Study guide: reading a three-helix binder against an AsnC/Lrp ligand-binding domain

The target is a transcription regulator's AsnC/Lrp-type ligand-binding domain from the TACK group of archaea. Its site combines a greasy strand surface (Leu5, Leu7, Phe36, Phe47, Leu75) with a loop running from Val38 to Phe42 and the chain end at Glu77 and Ala78. Charged residues frame it: Arg3, Arg27 and Arg41 are positive, Asp34 and Glu73 negative. Structures and outcomes alike are computed here, not measured at the bench.

Target sequence: MVRGLILIKTTARAVSLRFPNVVKEARKIPGVTDAFSVFGRFDVAVFIEAEDYDKLREIASKVNAIPGVKSTETLSEA

The binder is a 67-residue, three-helix minibinder that meets the target through helices 1 and 3. Each candidate below is compared with the working design, the best found so far, which begins as this sequence.

Starting design: SLKDKIELIKALIKRLMKKYPPELPPEIREALENLLKEIDNATTEEEAREYVQELIEIYEEIMEAQN

The two are predicted to dock like this:
Amino acid sequence: MVRGLILIKTTARAVSLRFPNVVKEARKIPGVTDAFSVFGRFDVAVFIEAEDYDKLREIASKVNAIPGVKSTETLSEA
Amino acid sequence: SLKDKIELIKALIKRLMKKYPPELPPEIREALENLLKEIDNATTEEEAREYVQELIEIYEEIMEAQN
Repeated sequence: MVRGLILIKTTARAVSLRFPNVVKEARKIPGVTDAFSVFGRFDVAVFIEAEDYDKLREIASKVNAIPGVKSTETLSEA
Repeated sequence: SLKDKIELIKALIKRLMKKYPPELPPEIREALENLLKEIDNATTEEEAREYVQELIEIYEEIMEAQN
């Protein structure tokens, strides 16, 4: 079991309506254990877990594909 | 679970402290050390989210200090 934290930057302020949608869509992805809004250079934080790092990367790829996601950075424990 | 999230945040803090030792300003290291002590007190998911917010703020300062 491996765990990670994904930090999401969403698209410009004109698409701020999609912030709730990004959180809701992230929560639907298997392996996401929580998703919530944050402040600063990132807009959303996502807790993820998987059996291995290949599966962890698959979850991160699905998060990147959510409409309104501009970029992501994944912090993993090892 | 809450325990799993706390353990992840702790692991990330420790990794940051190890990854940036020559460039890590003393106040940033102290902030990470304080966060590491405080996070053991978390009893709710909302508290874990608040600690993630604190970690993000410190992480941003590390990135600024690197450039």

1. What does K5F/L12A/Q53H/E60K do to binding? Result: It is predicted to weaken binding severely, so the working design stays. There, on helix 1, Lys5 packs on Thr33 and Phe47, and Leu12 on Leu5, Leu75 and Ser76. On helix 3, Gln53 and Glu60 hydrogen-bond to the backbones of Phe39 and Arg41 and pack against them. The candidate settles into no dependable pose, so its new contacts can't be read. E60K may contribute by placing positive charge near target Arg41, but the replacements aren't separated.

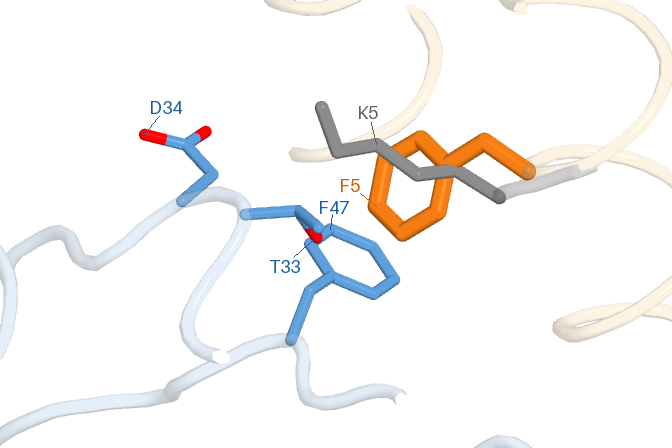
Close-up of K5F, laid onto the earlier design's pose, with target residues Thr33, Asp34 and Phe47; old side chain gray, new one orange, target blue. Throughout, dashed lines are the polar contacts of just the one model drawn; the text goes by what most predictions agree on, which may be fewer bonds.

2. In the computational model, does Q53M/E60Y tighten or loosen the complex with the target? Result: It loosens the modelled complex greatly, and neither replacement is kept. Both helix 3 positions start with the loop contacts just described, to Phe39 and Arg41. Again the model gives no trustworthy placement for the new side chains. A likely factor is that methionine can't replace glutamine's side-chain hydrogen bond, though E60Y also removes a negative charge beside Arg41.

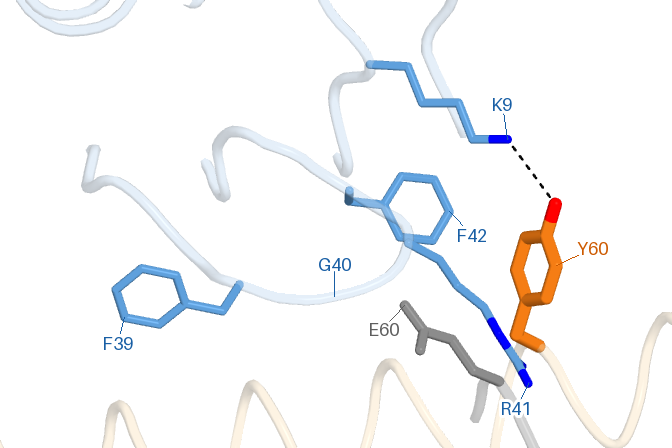
Close-up of E60Y, with target residues Lys9, Phe39, Gly40, Arg41 and Phe42.

3. Would you expect D4Y/R49F/V52W/E64D to destabilise the binder–target complex? Result: Yes, the complex is likely destabilised, by a wide margin, and the working design is unchanged. In it, Asp4 on helix 1 forms a salt bridge with Arg3. On helix 3, Arg49 pairs with Asp34 and packs on Phe36, Val52 packs on Leu5, Phe36 and Phe47, and Glu64 pairs with Arg41. The candidate's own contacts remain uncertain. Tyrosine and phenylalanine can't form the salt bridges of Asp4 and Arg49, which may explain part of the loss.

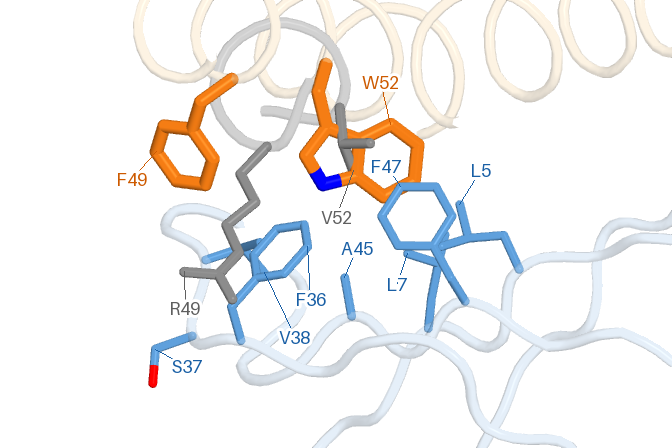
Close-up of V52W and R49F, with target residues Leu5, Leu7, Phe36, Ser37, Val38, Ala45 and Phe47.

4. Is there any binding benefit from K5T/Q53D? Result: None; it's a large predicted liability, and it is dropped. Thr5 keeps packing on Phe47 but loses Thr33. Asp53 still hydrogen-bonds to the Phe39 backbone, without the packing Gln53 had. Unchanged Asp4 also loses its contacts with Arg3, salt bridge included. Both new side chains are shorter, which probably costs them reach.

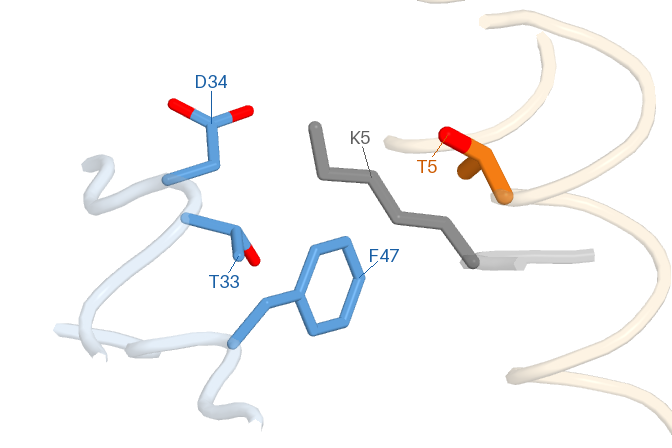
Close-up of K5T, with target residues Thr33, Asp34 and Phe47.

5. What does D4S/E7D/R15Q/A48V do to binding? Result: It is predicted to strengthen binding, and all four replacements enter the working design. Ser4 exchanges Asp4's salt bridge for hydrogen bonds to Arg3, one of them from its backbone. Asp7 grazes Arg3, where Glu7 had no steady contact. Arg15 hydrogen-bonds to the Ser76 backbone; Gln15 reaches the backbones of Ser76 and Ala78 and packs on Glu77 and Ala78. On helix 3, Val48 packs on Phe47, which Ala48 did not, and Leu8 gains Glu77. The larger greasy side chain at 48 plausibly suits Phe47, but the four shares can't be divided.

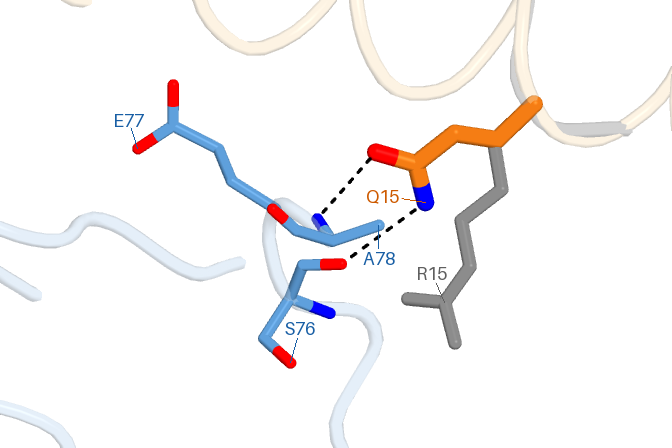
Close-up of R15Q, with target residues Ser76, Glu77 and Ala78.

6. In the computational model, does K5M/Q15I/Q53V/E64K tighten or loosen the complex? Result: It loosens the modelled complex greatly, so the working design stands. Lys5 now hydrogen-bonds to the Thr33 backbone as well as packing there and on Phe47; Met5 keeps only Phe47. Ile15 keeps Glu77 but loses both hydrogen bonds. Val53 packs on Val38 and Phe39 without Gln53's hydrogen bond, and Lys64 loses Arg41 entirely. Val48 and Val52 also lose contacts, with Phe47 and Leu5. Three nonpolar side chains replacing hydrogen-bonding ones is a reasonable partial explanation.

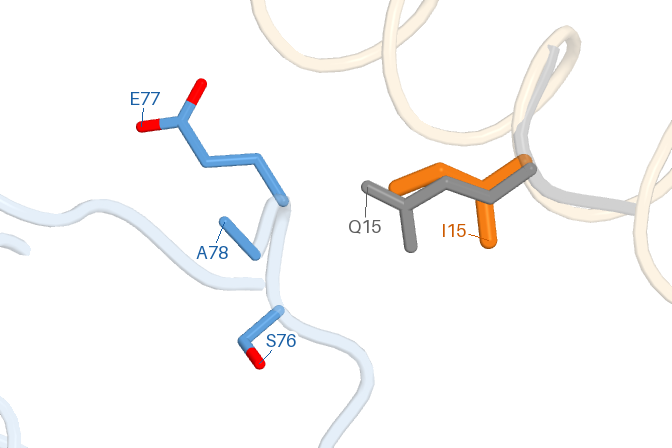
Close-up of Q15I, with target residues Ser76, Glu77 and Ala78.

7. Would you expect I9R/A11G to destabilise the complex? Result: Yes, the complex is likely destabilised, and strongly; neither replacement is kept. Contacts at the two helix 1 positions barely change: Arg9 still packs on Phe47 as Ile9 did, and Gly11 brushes Glu77 as Ala11 did. The losses are nearby, in Ser4's hydrogen bonds to Arg3 and Lys5's packing on Thr33, while Tyr59 gains Phe42. A charged side chain against greasy Phe47 may be a poor match, but the contacts alone don't settle it.

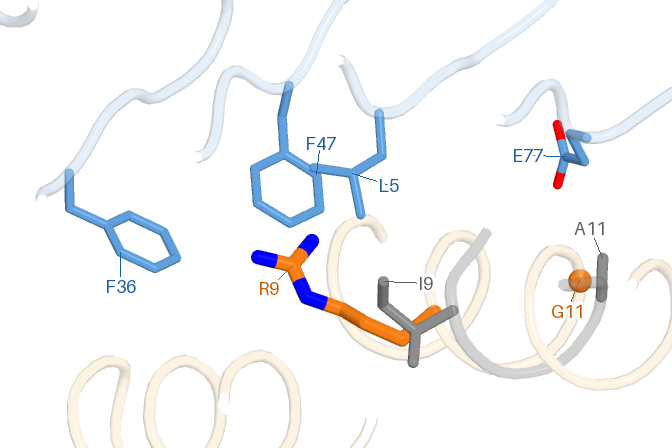
Close-up of I9R and A11G, with target residues Leu5, Phe36, Phe47 and Glu77.

8. Is there any binding benefit from A11K/E64D? Result: Yes, a predicted benefit, and both replacements join the working design. Ala11 only brushed Glu77; Lys11 forms a salt bridge with it, despite sitting near like-charged Arg3. Asp64 keeps Glu64's salt bridge with Arg41 but gives up its packing, and Leu8 loses Glu77. The new pairing of opposite charges at 11 is the likelier source of the gain, though the pair was not tested apart.

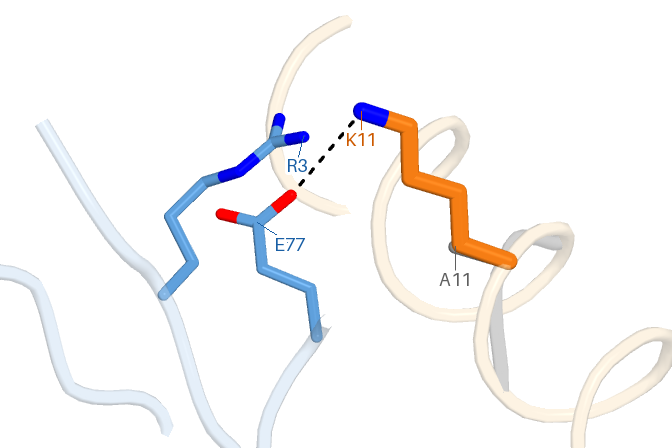
Close-up of A11K, with target residues Arg3 and Glu77.

9. What does L8M/Q15N/R49H/Q53P do to binding? Result: It is predicted to weaken binding severely, and the working design is retained. Met8 keeps Leu8's packing on Arg3, Gly4 and Phe47. Asn15 hydrogen-bonds to the Glu77 backbone instead of those of Ser76 and Ala78. His49 hydrogen-bonds to Asp34 where Arg49 made a salt bridge, and Pro53 loses the Phe39 backbone bond. Lys5 swings from Thr33 to Asp34, and Val48 leaves Phe47. Proline within helix 3 probably disturbs the helix, but four changes are mixed here.

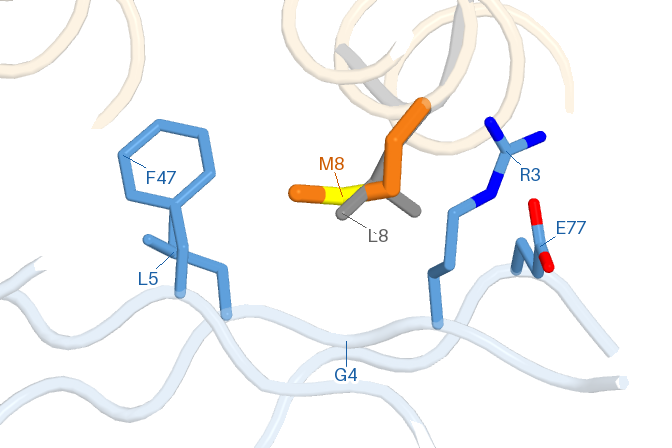
Close-up of L8M, with target residues Arg3, Gly4, Leu5, Phe47 and Glu77.

10. In the computational model, does E23K/K37R tighten or loosen the complex? Result: Neither; the modelled complex is about unchanged, and the replacements are not carried forward. Position 23 lies in a loop and 37 on helix 2, and neither has steady target contact before or after. With nothing nearby to meet, even a reversed charge at 23 seems to matter little.

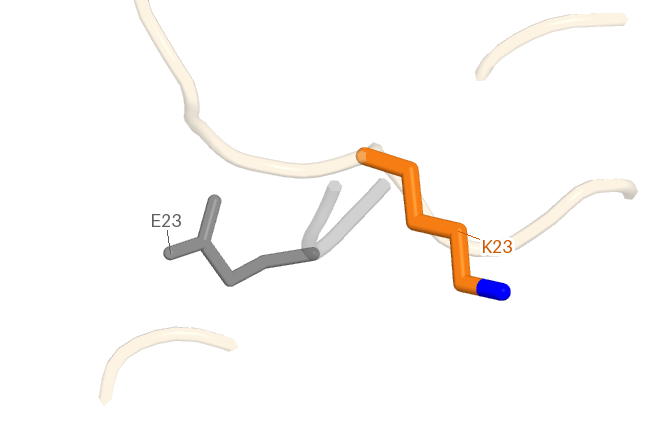
Close-up of E23K, with no target residue close enough to be drawn.

11. Would you expect K5A/D7E/L12I/Y59F to destabilise the complex? Result: Yes, the complex is likely destabilised, by a wide margin, so the working design stays. Ala5 keeps Phe47 but loses Thr33. Glu7 only grazes Arg3, where Asp7 made a salt bridge. Ile12 packs on Leu5 and Leu75, against Leu12's Leu75 and Ser76. On helix 3, Tyr59 packs on Leu7, Glu73 and Leu75 and hydrogen-bonds to Glu73; Phe59 loses Glu73 and touches Phe42. Phenylalanine has no hydroxyl for that bond, one likely cost among several.

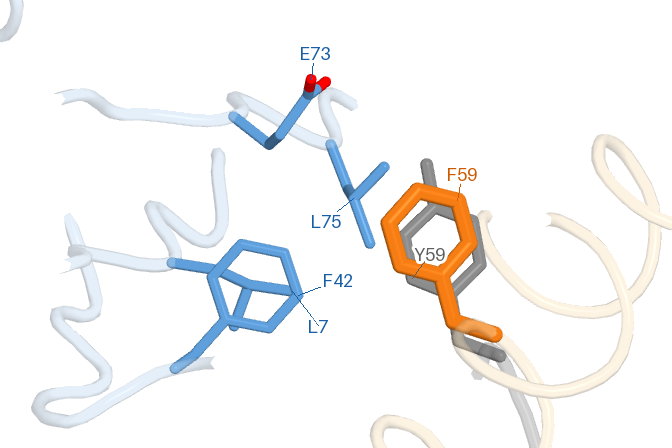
Close-up of Y59F, with target residues Leu7, Phe42, Glu73 and Leu75.

12. Is there any binding benefit from A31S/D40P? Result: No predicted benefit, no harm; the working design is kept as it was. Both positions are on helix 2, without steady target contact before or after, which fits the flat outcome.

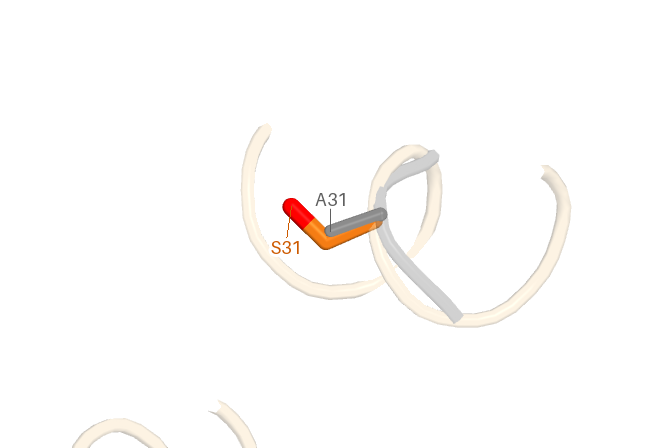
Close-up of A31S, with no target residue close enough to be drawn.

13. What does K10A/I13L/V52A/Q66L do to binding? Result: Nothing notable; predicted binding holds about steady, and none of the four is adopted. Positions 10, 13 and 66 have no steady target contact either way. Ala52 keeps Phe36 and Phe47 but loses Leu5. Elsewhere Gln53 gains Val38, Ile56 gains Leu5 and Glu60 gains Phe42, which may offset the smaller side chain.

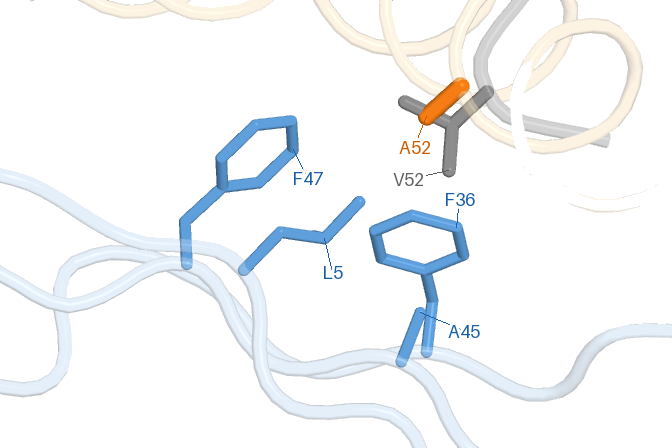
Close-up of V52A, with target residues Leu5, Phe36, Ala45 and Phe47.

14. In the computational model, does K11A/P21E/E60D/Q66L tighten or loosen the complex? Result: It loosens the modelled complex plainly, so the working design stays. Ala11 loses Lys11's salt bridge with Glu77. Asp60 keeps Glu60's contacts with Arg41 and adds a salt bridge, while 21 and 66 touch nothing steadily. Val52 loses Leu5 and Tyr59 loses Leu7, against small gains at Leu8 and Gln53. The lost charge pairing at 11 is a plausible cause, not an isolated one.

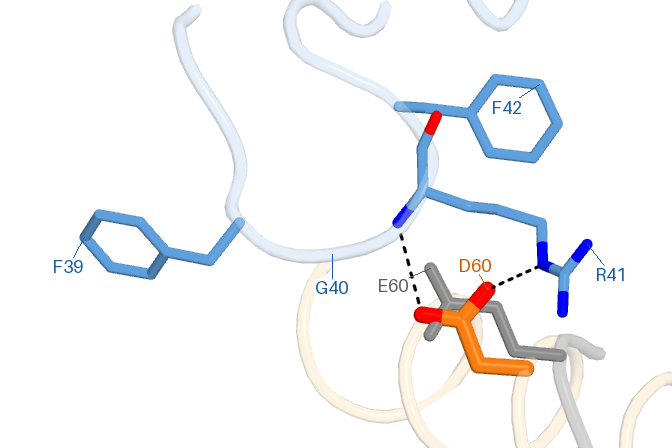
Close-up of E60D, with target residues Phe39, Gly40, Arg41 and Phe42.

15. Would you expect I58L/M63Q to destabilise the complex? Result: No, complex stability likely stays about the same, and the working design is unchanged. On helix 3, position 58 has no steady target contact in either form. Met63 has none, and Gln63 merely skims Arg41 and Glu73, probably too lightly to count.

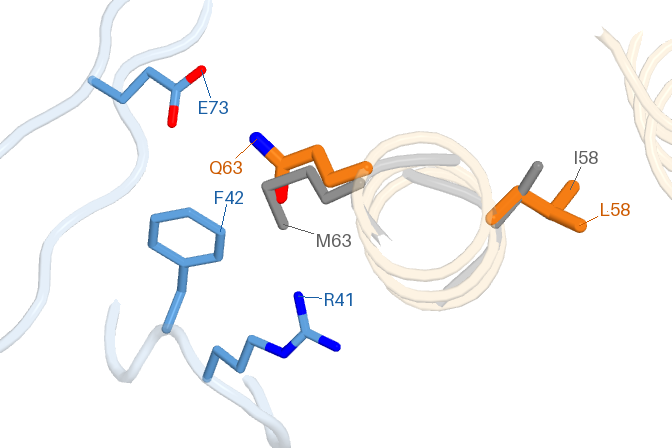
Close-up of M63Q and I58L, with target residues Arg41, Phe42 and Glu73.

16. Is there any binding benefit from L8Y/L12A/V48Q/I56L? Result: None; it's a large predicted liability, and it is set aside. Tyr8 adds Leu5, Ser76 and Ala78 to Leu8's contacts, with hydrogen bonds to the backbones of Leu5 and Ser76. Ala12, however, hardly meets Ser76 and loses Leu75. Gln48 and Leu56 keep their predecessors' contacts. Lys11 loses its salt bridge with Glu77, and Gln15 its packing there. Bulky tyrosine may crowd its neighbours, but this remains a guess.

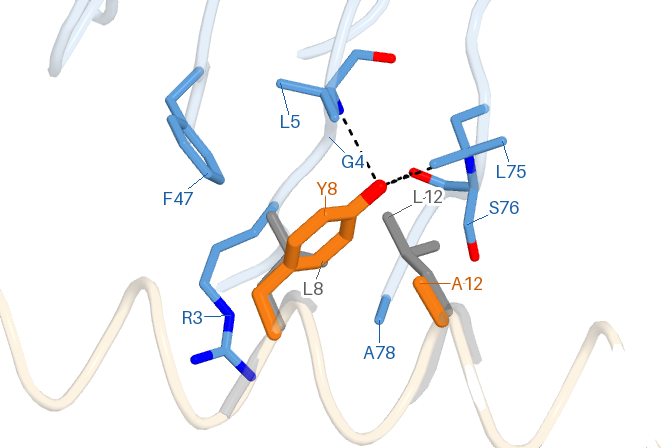
Close-up of L8Y and L12A, with target residues Arg3, Gly4, Leu5, Phe47, Leu75, Ser76 and Ala78.

The best design overall is the working design after A11K/E64D, which also carries D4S/E7D/R15Q/A48V. It is predicted to bind far better than the start.

Final design: SLKSKIDLIKKLIKQLMKKYPPELPPEIREALENLLKEIDNATTEEEVREYVQELIEIYEEIMDAQN

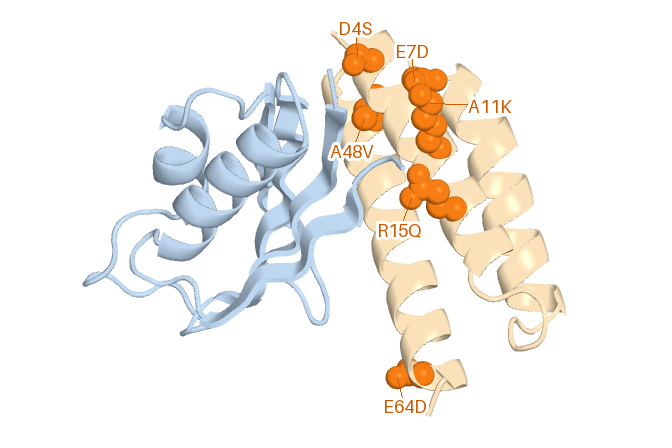
The whole final complex, target pale blue and binder pale orange, with side chains that differ from the start as orange spheres.

What does this target want from a binder? The predictions favor a greasy core on helices 1 and 3: leucine at 8 and 12, isoleucine at 9 and 56, and valine at 48, facing the strands and Val38. Position 52 also packs there, yet appears to tolerate alanine. Around that core they favor polar side chains that fit: lysine at 5 for Thr33 and Phe47, glutamine at 15 for the chain end, glutamine at 53 for Phe39, and tyrosine at 59 for Glu73. Charge should oppose charge: Asp7 to Arg3, Lys11 to Glu77, Arg49 to Asp34, and acids at 60 and 64 to Arg41. Best avoided are positive charge near Arg41, nonpolar swaps at 5, 15 or 53, proline at 53, and a trimmed side chain at 12. These warnings come from combined replacements, so each is a lean, not a rule. Positions facing away, such as 23, 31, 37 and 40, offer little predicted gain.